Shaping a minibinder for a mycobacterial EF-Tu-like domain

The target is a domain from a Mycobacteriaceae protein that resembles translation elongation factor EF-Tu. The binding site is a surface of beta strands and their adjoining loops, with hydrophobic side chains bordered by charged ones. The binder is a 63-residue miniprotein with three helices.

Target sequence: MFQLTVQDVFVIKGRGLVATGRVELGEVRVGDEVRINGARAVAVDAIELFRKKTEHAVAGENVGLLFTGLQRSDVSPGDVLSAGGTDLAAGGVEVRL

Starting binder: SDKEFEFLISLMKKKVKEHKDDPEKMIQLFIDFKFLIFKFKKKKKKKKILDKELNKLFKKYIE

Structure prediction before any mutation:
Amino acid sequence: MFQLTVQDVFVIKGRGLVATGRVELGEVRVGDEVRINGARAVAVDAIELFRKKTEHAVAGENVGLLFTGLQRSDVSPGDVLSAGGTDLAAGGVEVRL
Amino acid sequence: SDKEFEFLISLMKKKVKEHKDDPEKMIQLFIDFKFLIFKFKKKKKKKKILDKELNKLFKKYIE
């Protein structure tokens, strides 16, 4: 489970796109797959904290998530990054029926 | 406050001058200053000015 609402987006030449925000729910690790607004899936390639890099971030922390597979147009401030059962609760009641 | 704002502007310029020839340090500084500006909670106008100045100073590293 993971949720972060994007606060800022910037692209570092030669490195990739960074989306910043506070981890609102759950946790995230480098290598995790997250969805942009419940749709496109991308892998987190690095996690930045103030003055350090980390492999793991938890709710309450302000982070920057690095994505090497995104272009600037793929993410905007206000977008929600999520994983697990929190993205629109995916249909949380999956009607399988 | 104005004092915190002016201090942060001055610090950005100082760190750029000190590290301009070290690309990895410059990228690290940019990220660190983004976090500092984010925590600058009072004047939203000043926050935007700080962000613009940061991007200007680090233009060659950011797209």

All structures and outcomes here come from prediction, and no affinity has been measured. Each candidate is compared with the parent sequence, the best design up to that point, and every mutation is in the binder.

At the start, the binder's second helix lays I27, F30, I31, F35 and L36 across a target patch that includes F10, I12 and F50. Binder E24 and K34 form salt bridges with target R15 and D8, and the binder's tail makes backbone hydrogen bonds with target V11 and K13.

What does E6I/D51E/K59P/E63Q do? Binder E6 and K59 have no steady target contact, D51 sits near the like-charged target D8, and E63 rests against target V11 and K13. The candidate is predicted to bind far more weakly. Q63 keeps the backbone bond to V11 but loses the packing, and binder I62 shifts from target I12 to F10. Proline may distort the third helix and displace the tail, though its effect is not isolated.

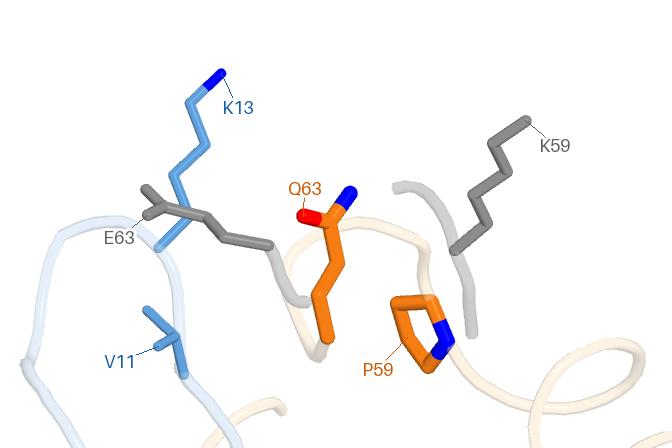
E63Q and K59P near target V11 and K13, with old side chains gray, new ones orange and target residues blue. These views use one predicted model apiece and draw its polar contacts as dashes; the text follows the consensus of the predictions, so the two can differ.

How does F5A/Q28R/D32S/F35M fare? Binder F5 and Q28 make no lasting contact, D32 packs against target F50 and R51, and F35 covers target E48, L49, F50, N62 and V63. This set is predicted to be beneficial and becomes the parent sequence. R28 forms a salt bridge with target E48 and lies along R51 and K52. S32 keeps the aspartate's contacts, including a hydrogen bond to the R51 backbone, while M35 settles on target T20 and V63. Better charge pairing and a more flexible hydrophobic side chain could both contribute.

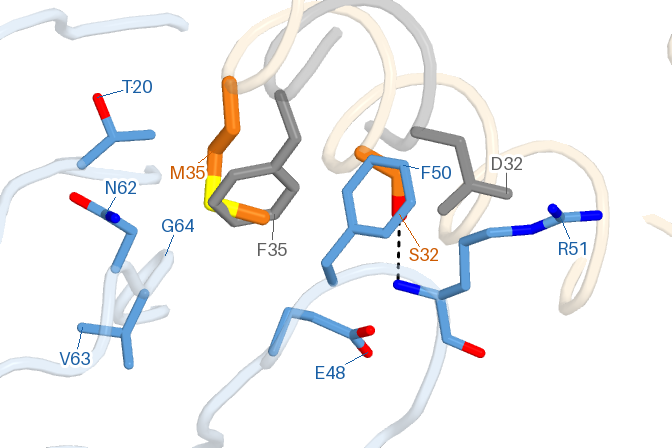
F35M and D32S beside target T20, E48, F50, R51 and V63.

What about E24F/L36F/E63I? Binder E24 pairs with target R15, L36 touches target F50, and E63 holds the tail against target V11 and K13. Predicted binding is much weaker, and the binder cannot be placed with confidence. Phenylalanine cannot replace the E24 salt bridge, which is one plausible cause among these changes.

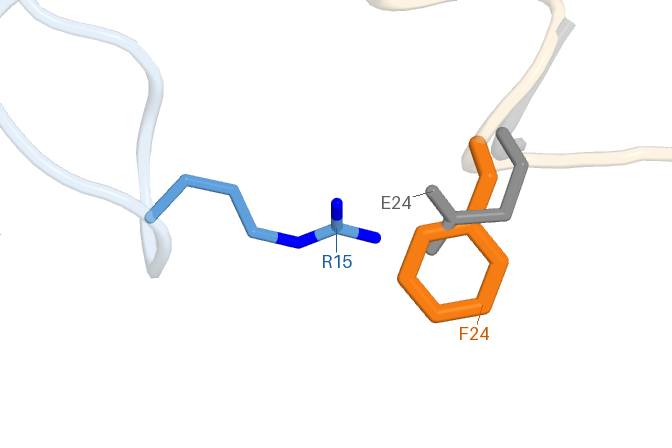
E24F near target R15, with the variant laid onto the parent's pose.

Where does K15L/I27M lead? Binder K15 lies near the like-charged target R51, and I27 packs against target I12 and R15. The pair is predicted to be deleterious. L15 and binder L29 now touch R51, and M27 keeps the isoleucine's partners, so the contacts do not explain the decline.

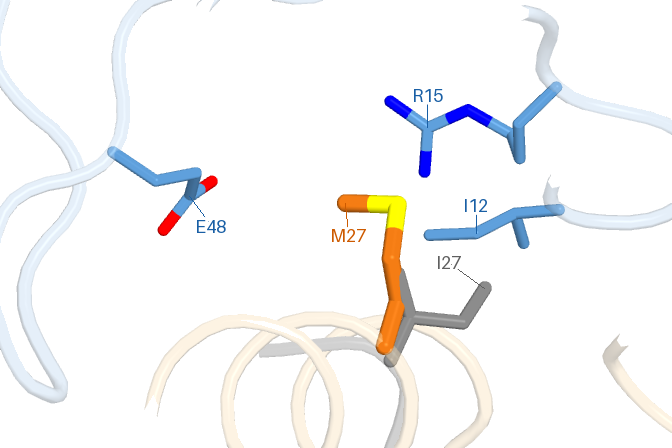
I27M among target I12, R15 and E48.

How does the interface respond to L36Y/Y61F/E63R? Binder L36 sits on target F50, while Y61 and E63 make the backbone bonds to target K13 and V11. This candidate is predicted to bind more weakly. Both bonds disappear, R63 only grazes K13, and Y36 hardly reaches F50. The tail seems to loosen, perhaps because arginine brings positive charge toward the target's lysine.

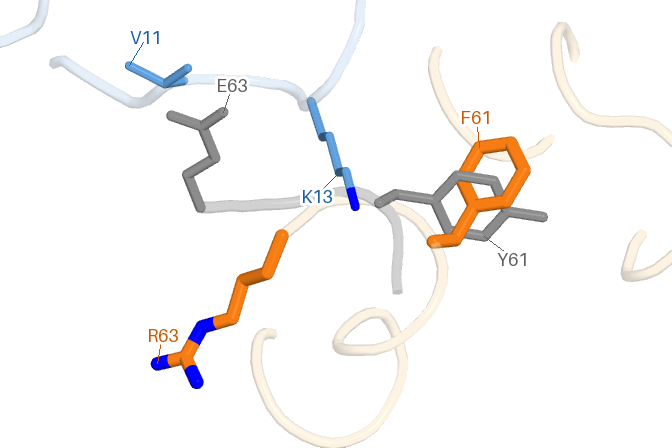
Y61F and E63R near target V11 and K13.

What happens with F30K/I62M? Binder F30 packs against target F10, whereas I62 only brushes target V11, I12 and K13. The result is predicted to be strongly deleterious, with no reliable bound arrangement. A charged lysine in place of a ring at the hydrophobic patch is the likelier culprit, although M62 cannot be cleared.

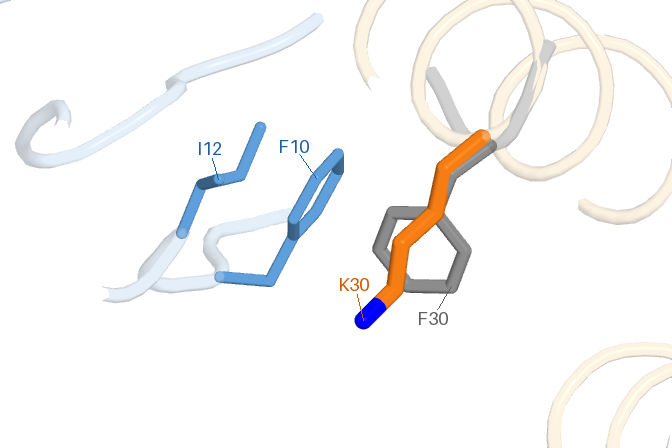
F30K beside target F10 and I12.

What is the effect of K15E/V16S? Binder K15 still faces target R51, and V16 makes no steady contact. The candidate is predicted to bind more tightly, and both mutations are carried forward. E15 forms a salt bridge with R51, while S16 stays off the target. Turning repulsion into attraction is the natural reading, though the serine might matter indirectly.

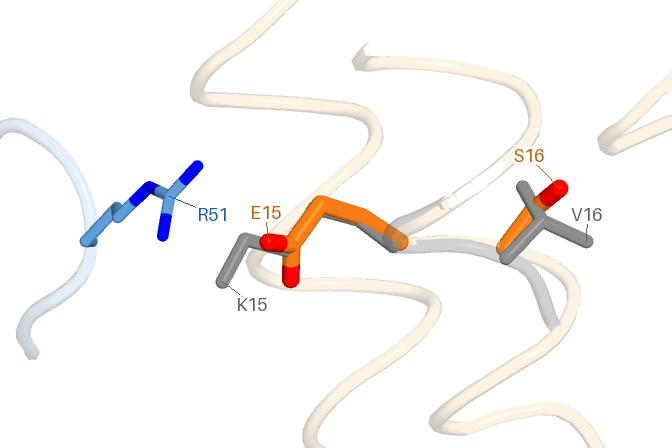
K15E and V16S near target R51.

How about R28Q/F38H/D51E/E63Q? Binder R28 pairs with target E48, F38 touches target Q7, D51 now has no steady contact, and E63 lies on target V11 and K13. Weaker binding is predicted. Q28 still packs against target R51 and K52 but loses the salt bridge, and E51 approaches the acidic target D8. H38 stays on Q7 and Q63 on V11. The less favorable charge pairing probably accounts for some of the loss.

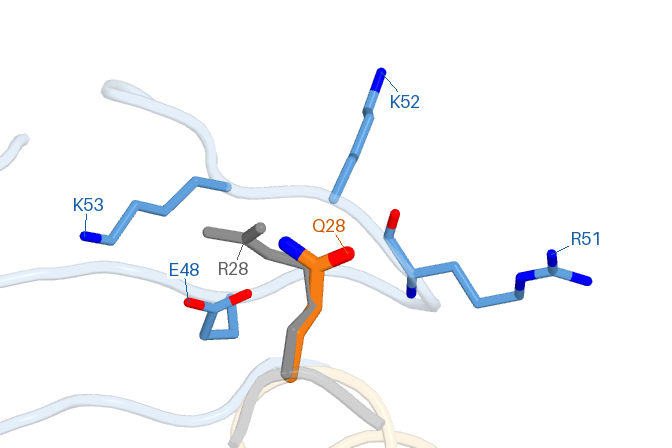
R28Q among target E48, R51, K52 and K53.

What comes of R28Q/M35R/I62M? Binder R28 bridges to target E48, M35 rests on target T20 and V63, and I62 skims the target around I12. This combination is predicted to bind far more weakly, and its placement is uncertain. Beyond removing the salt bridge, it puts a charge where methionine covered a largely nonpolar spot, which may be costly.

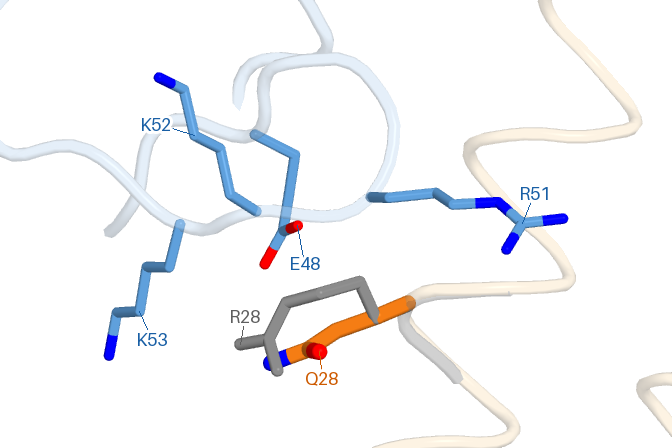
R28Q near target E48, R51, K52 and K53, with the variant laid onto the parent's pose.

What follows from F38Y/K47H/E63Q? Binder F38 packs against target Q7, K47 has no steady partner, and E63 contacts target V11 and K13. These mutations are predicted to be beneficial and enter the parent sequence. Y38 and Q63 keep their predecessors' contacts and H47 gains none, leaving the reason unclear. E63Q also appeared in candidates that fared worse, a reminder that a group's outcome is no verdict on each member.

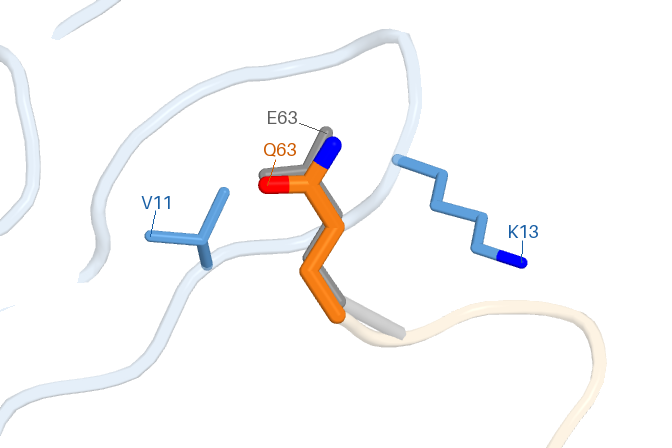
E63Q beside target V11 and K13.

What does K39L/K59A change? Binder K39 makes no steady contact, and K59 just grazes target K13. The pair is predicted to be deleterious. Neither replacement engages the target, and so small a change in contacts offers no clear explanation.

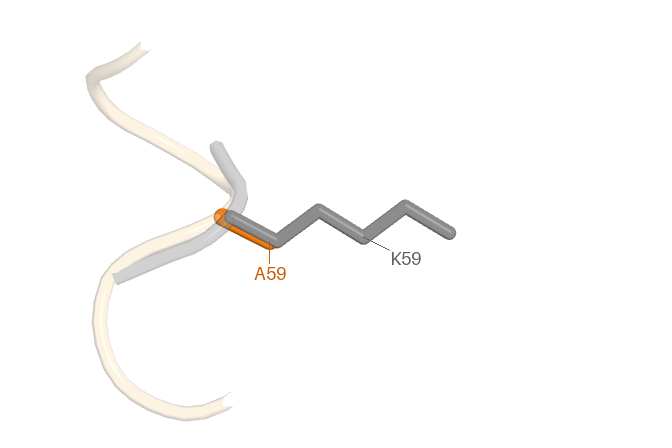
K59A, with no target residue close enough to be drawn.

How does D2N/F30Y/D51N compare? Binder F30 now packs against both target F10 and I12, while D2 and D51 have no steady partners. The set is predicted to be neutral, so the parent sequence stays. Y30 keeps the same packing, suggesting that this spot accepts either aromatic ring. Binder Q63 loses its backbone bond to target V11 with no evident net cost.

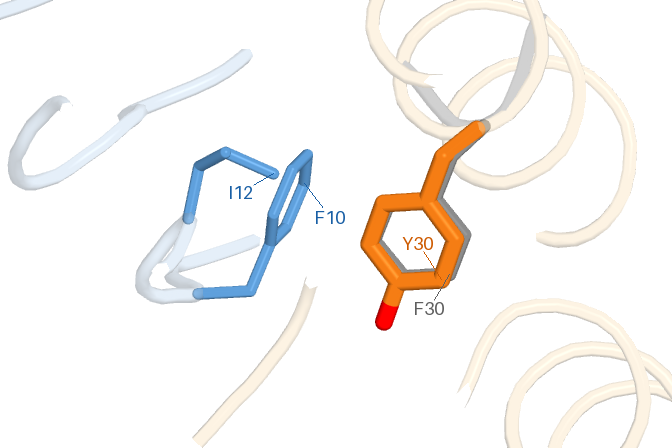
F30Y against target F10 and I12.

What happens under L29E/I31M/K60E? Binder I31 packs against target F10, V18 and E48, while L29 and K60 lightly touch target R51 and K13, respectively. The candidate is predicted to bind more weakly. E29 gains a salt bridge with R51 and E60 remains marginal, but M31 loses contact with V18. Poorer packing in the center may outweigh a new charge pair at the rim.

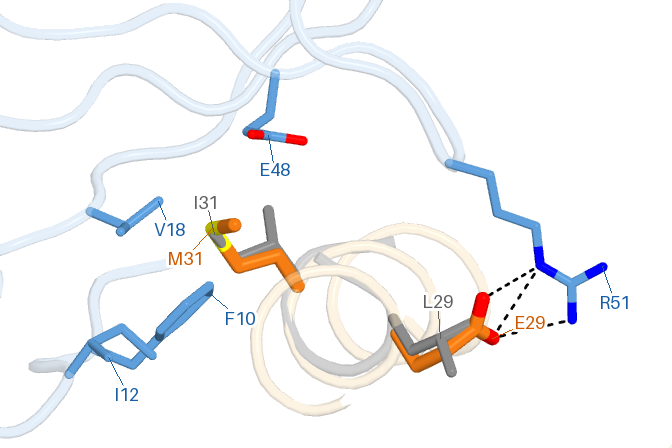
I31M and L29E near target F10, V18, E48 and R51.

Where does R28K/L36T/Y38M leave the interface? Binder R28 pairs with target E48, L36 packs against target F50, and Y38 against target Q7. The changes are predicted to be deleterious. M38 stays on Q7, but K28 scarcely reaches E48, T36 scarcely reaches F50, and binder E15 loses its bridge to target R51. Positive charge alone may be insufficient at position 28, where arginine offers greater reach and a broad, flat end group.

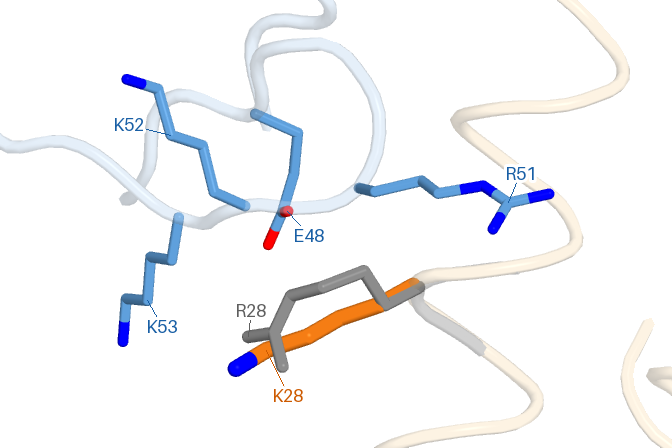
R28K among target E48, R51, K52 and K53.

What about E15K/R28Q/S32D, which restores starting residues? Binder E15 and R28 pair with target R51 and E48, and S32 sits against target F50 and R51. Binding is predicted to weaken. K15 has no steady contact, Q28 offers E48 only a hydrogen bond, and D32 places negative charge near that same glutamate. This supports the value of charge matching here without separating the individual contributions.

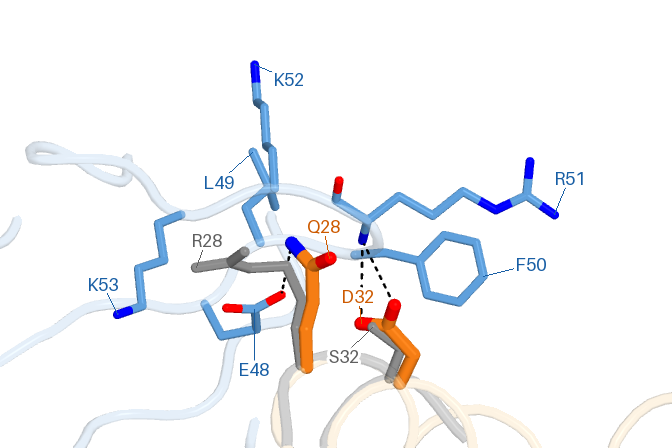
R28Q and S32D beside target E48, F50, R51 and K52.

How does M35L/L36F/K59L/K60L do? Binder M35 touches target T20 and V63, L36 touches target F50, and both lysines brush target K13. This candidate is predicted to bind more weakly. L35 adds contacts with target L49 and N62, and F36 stays on F50, but binder I31 loses target V18 and binder D51 nears target D8. The new side chains may nudge the helix out of its best fit.

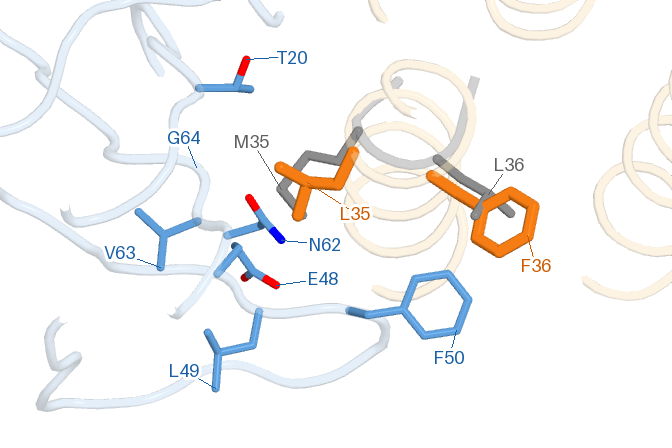
M35L and L36F near target T20, L49, F50, N62 and V63.

What results from R28H/I31R/S32M? Binder R28 bridges to target E48, I31 sits on target F10, V18 and E48, and S32 hydrogen-bonds to the backbone of target R51. The set is predicted to be severely deleterious, and no dependable pose emerges. Arginine would bring charge into the hydrophobic center, while histidine and methionine are unlikely to preserve the salt bridge and hydrogen bond.

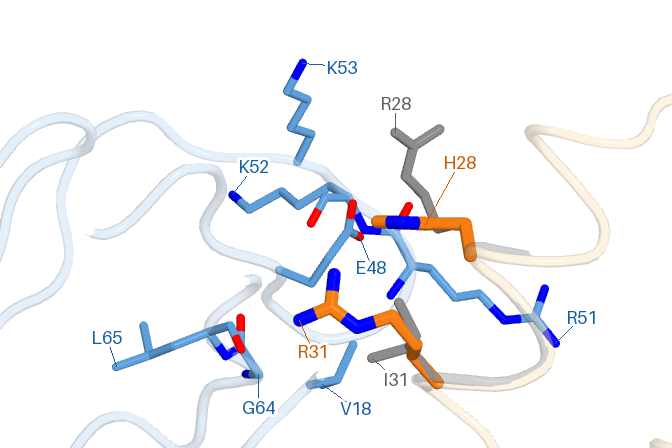
R28H and I31R near target V18, E48, R51 and K52, with the variant laid onto the parent's pose.

The best design overall carries F5A/K15E/V16S/Q28R/D32S/F35M/F38Y/K47H/E63Q. It has a confidently modelled interface and is predicted to bind far more tightly than the start.

Final binder: SDKEAEFLISLMKKESKEHKDDPEKMIRLFISFKMLIYKFKKKKKKHKILDKELNKLFKKYIQ

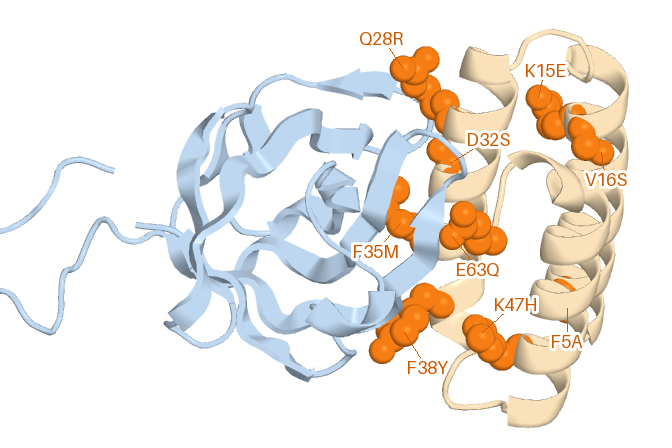
The final complex, with the target pale blue, the binder pale orange and side chains that differ from the start as orange spheres.

For this target, the predictions favor a helix with a hydrophobic center, though the mutations were all tested in groups. That means binder I27 against target I12 and R15, phenylalanine or tyrosine at 30 against target F10 and I12, and I31 reaching target V18. Binder M35 covers target T20 and V63, L36 meets target F50, and an aromatic ring at 38 rests on target Q7.

Around that center, they favor complementary charges: binder E15 with target R51, E24 with target R15, R28 with target E48, and K34 with target D8. A small, neutral serine suits binder position 32, and the tail lies along target V11 and K13. The predictions argue against positive charge at binder positions 30, 31 and 35, giving up arginine at 28, proline in the third helix, and acidic side chains close to target D8 or E48.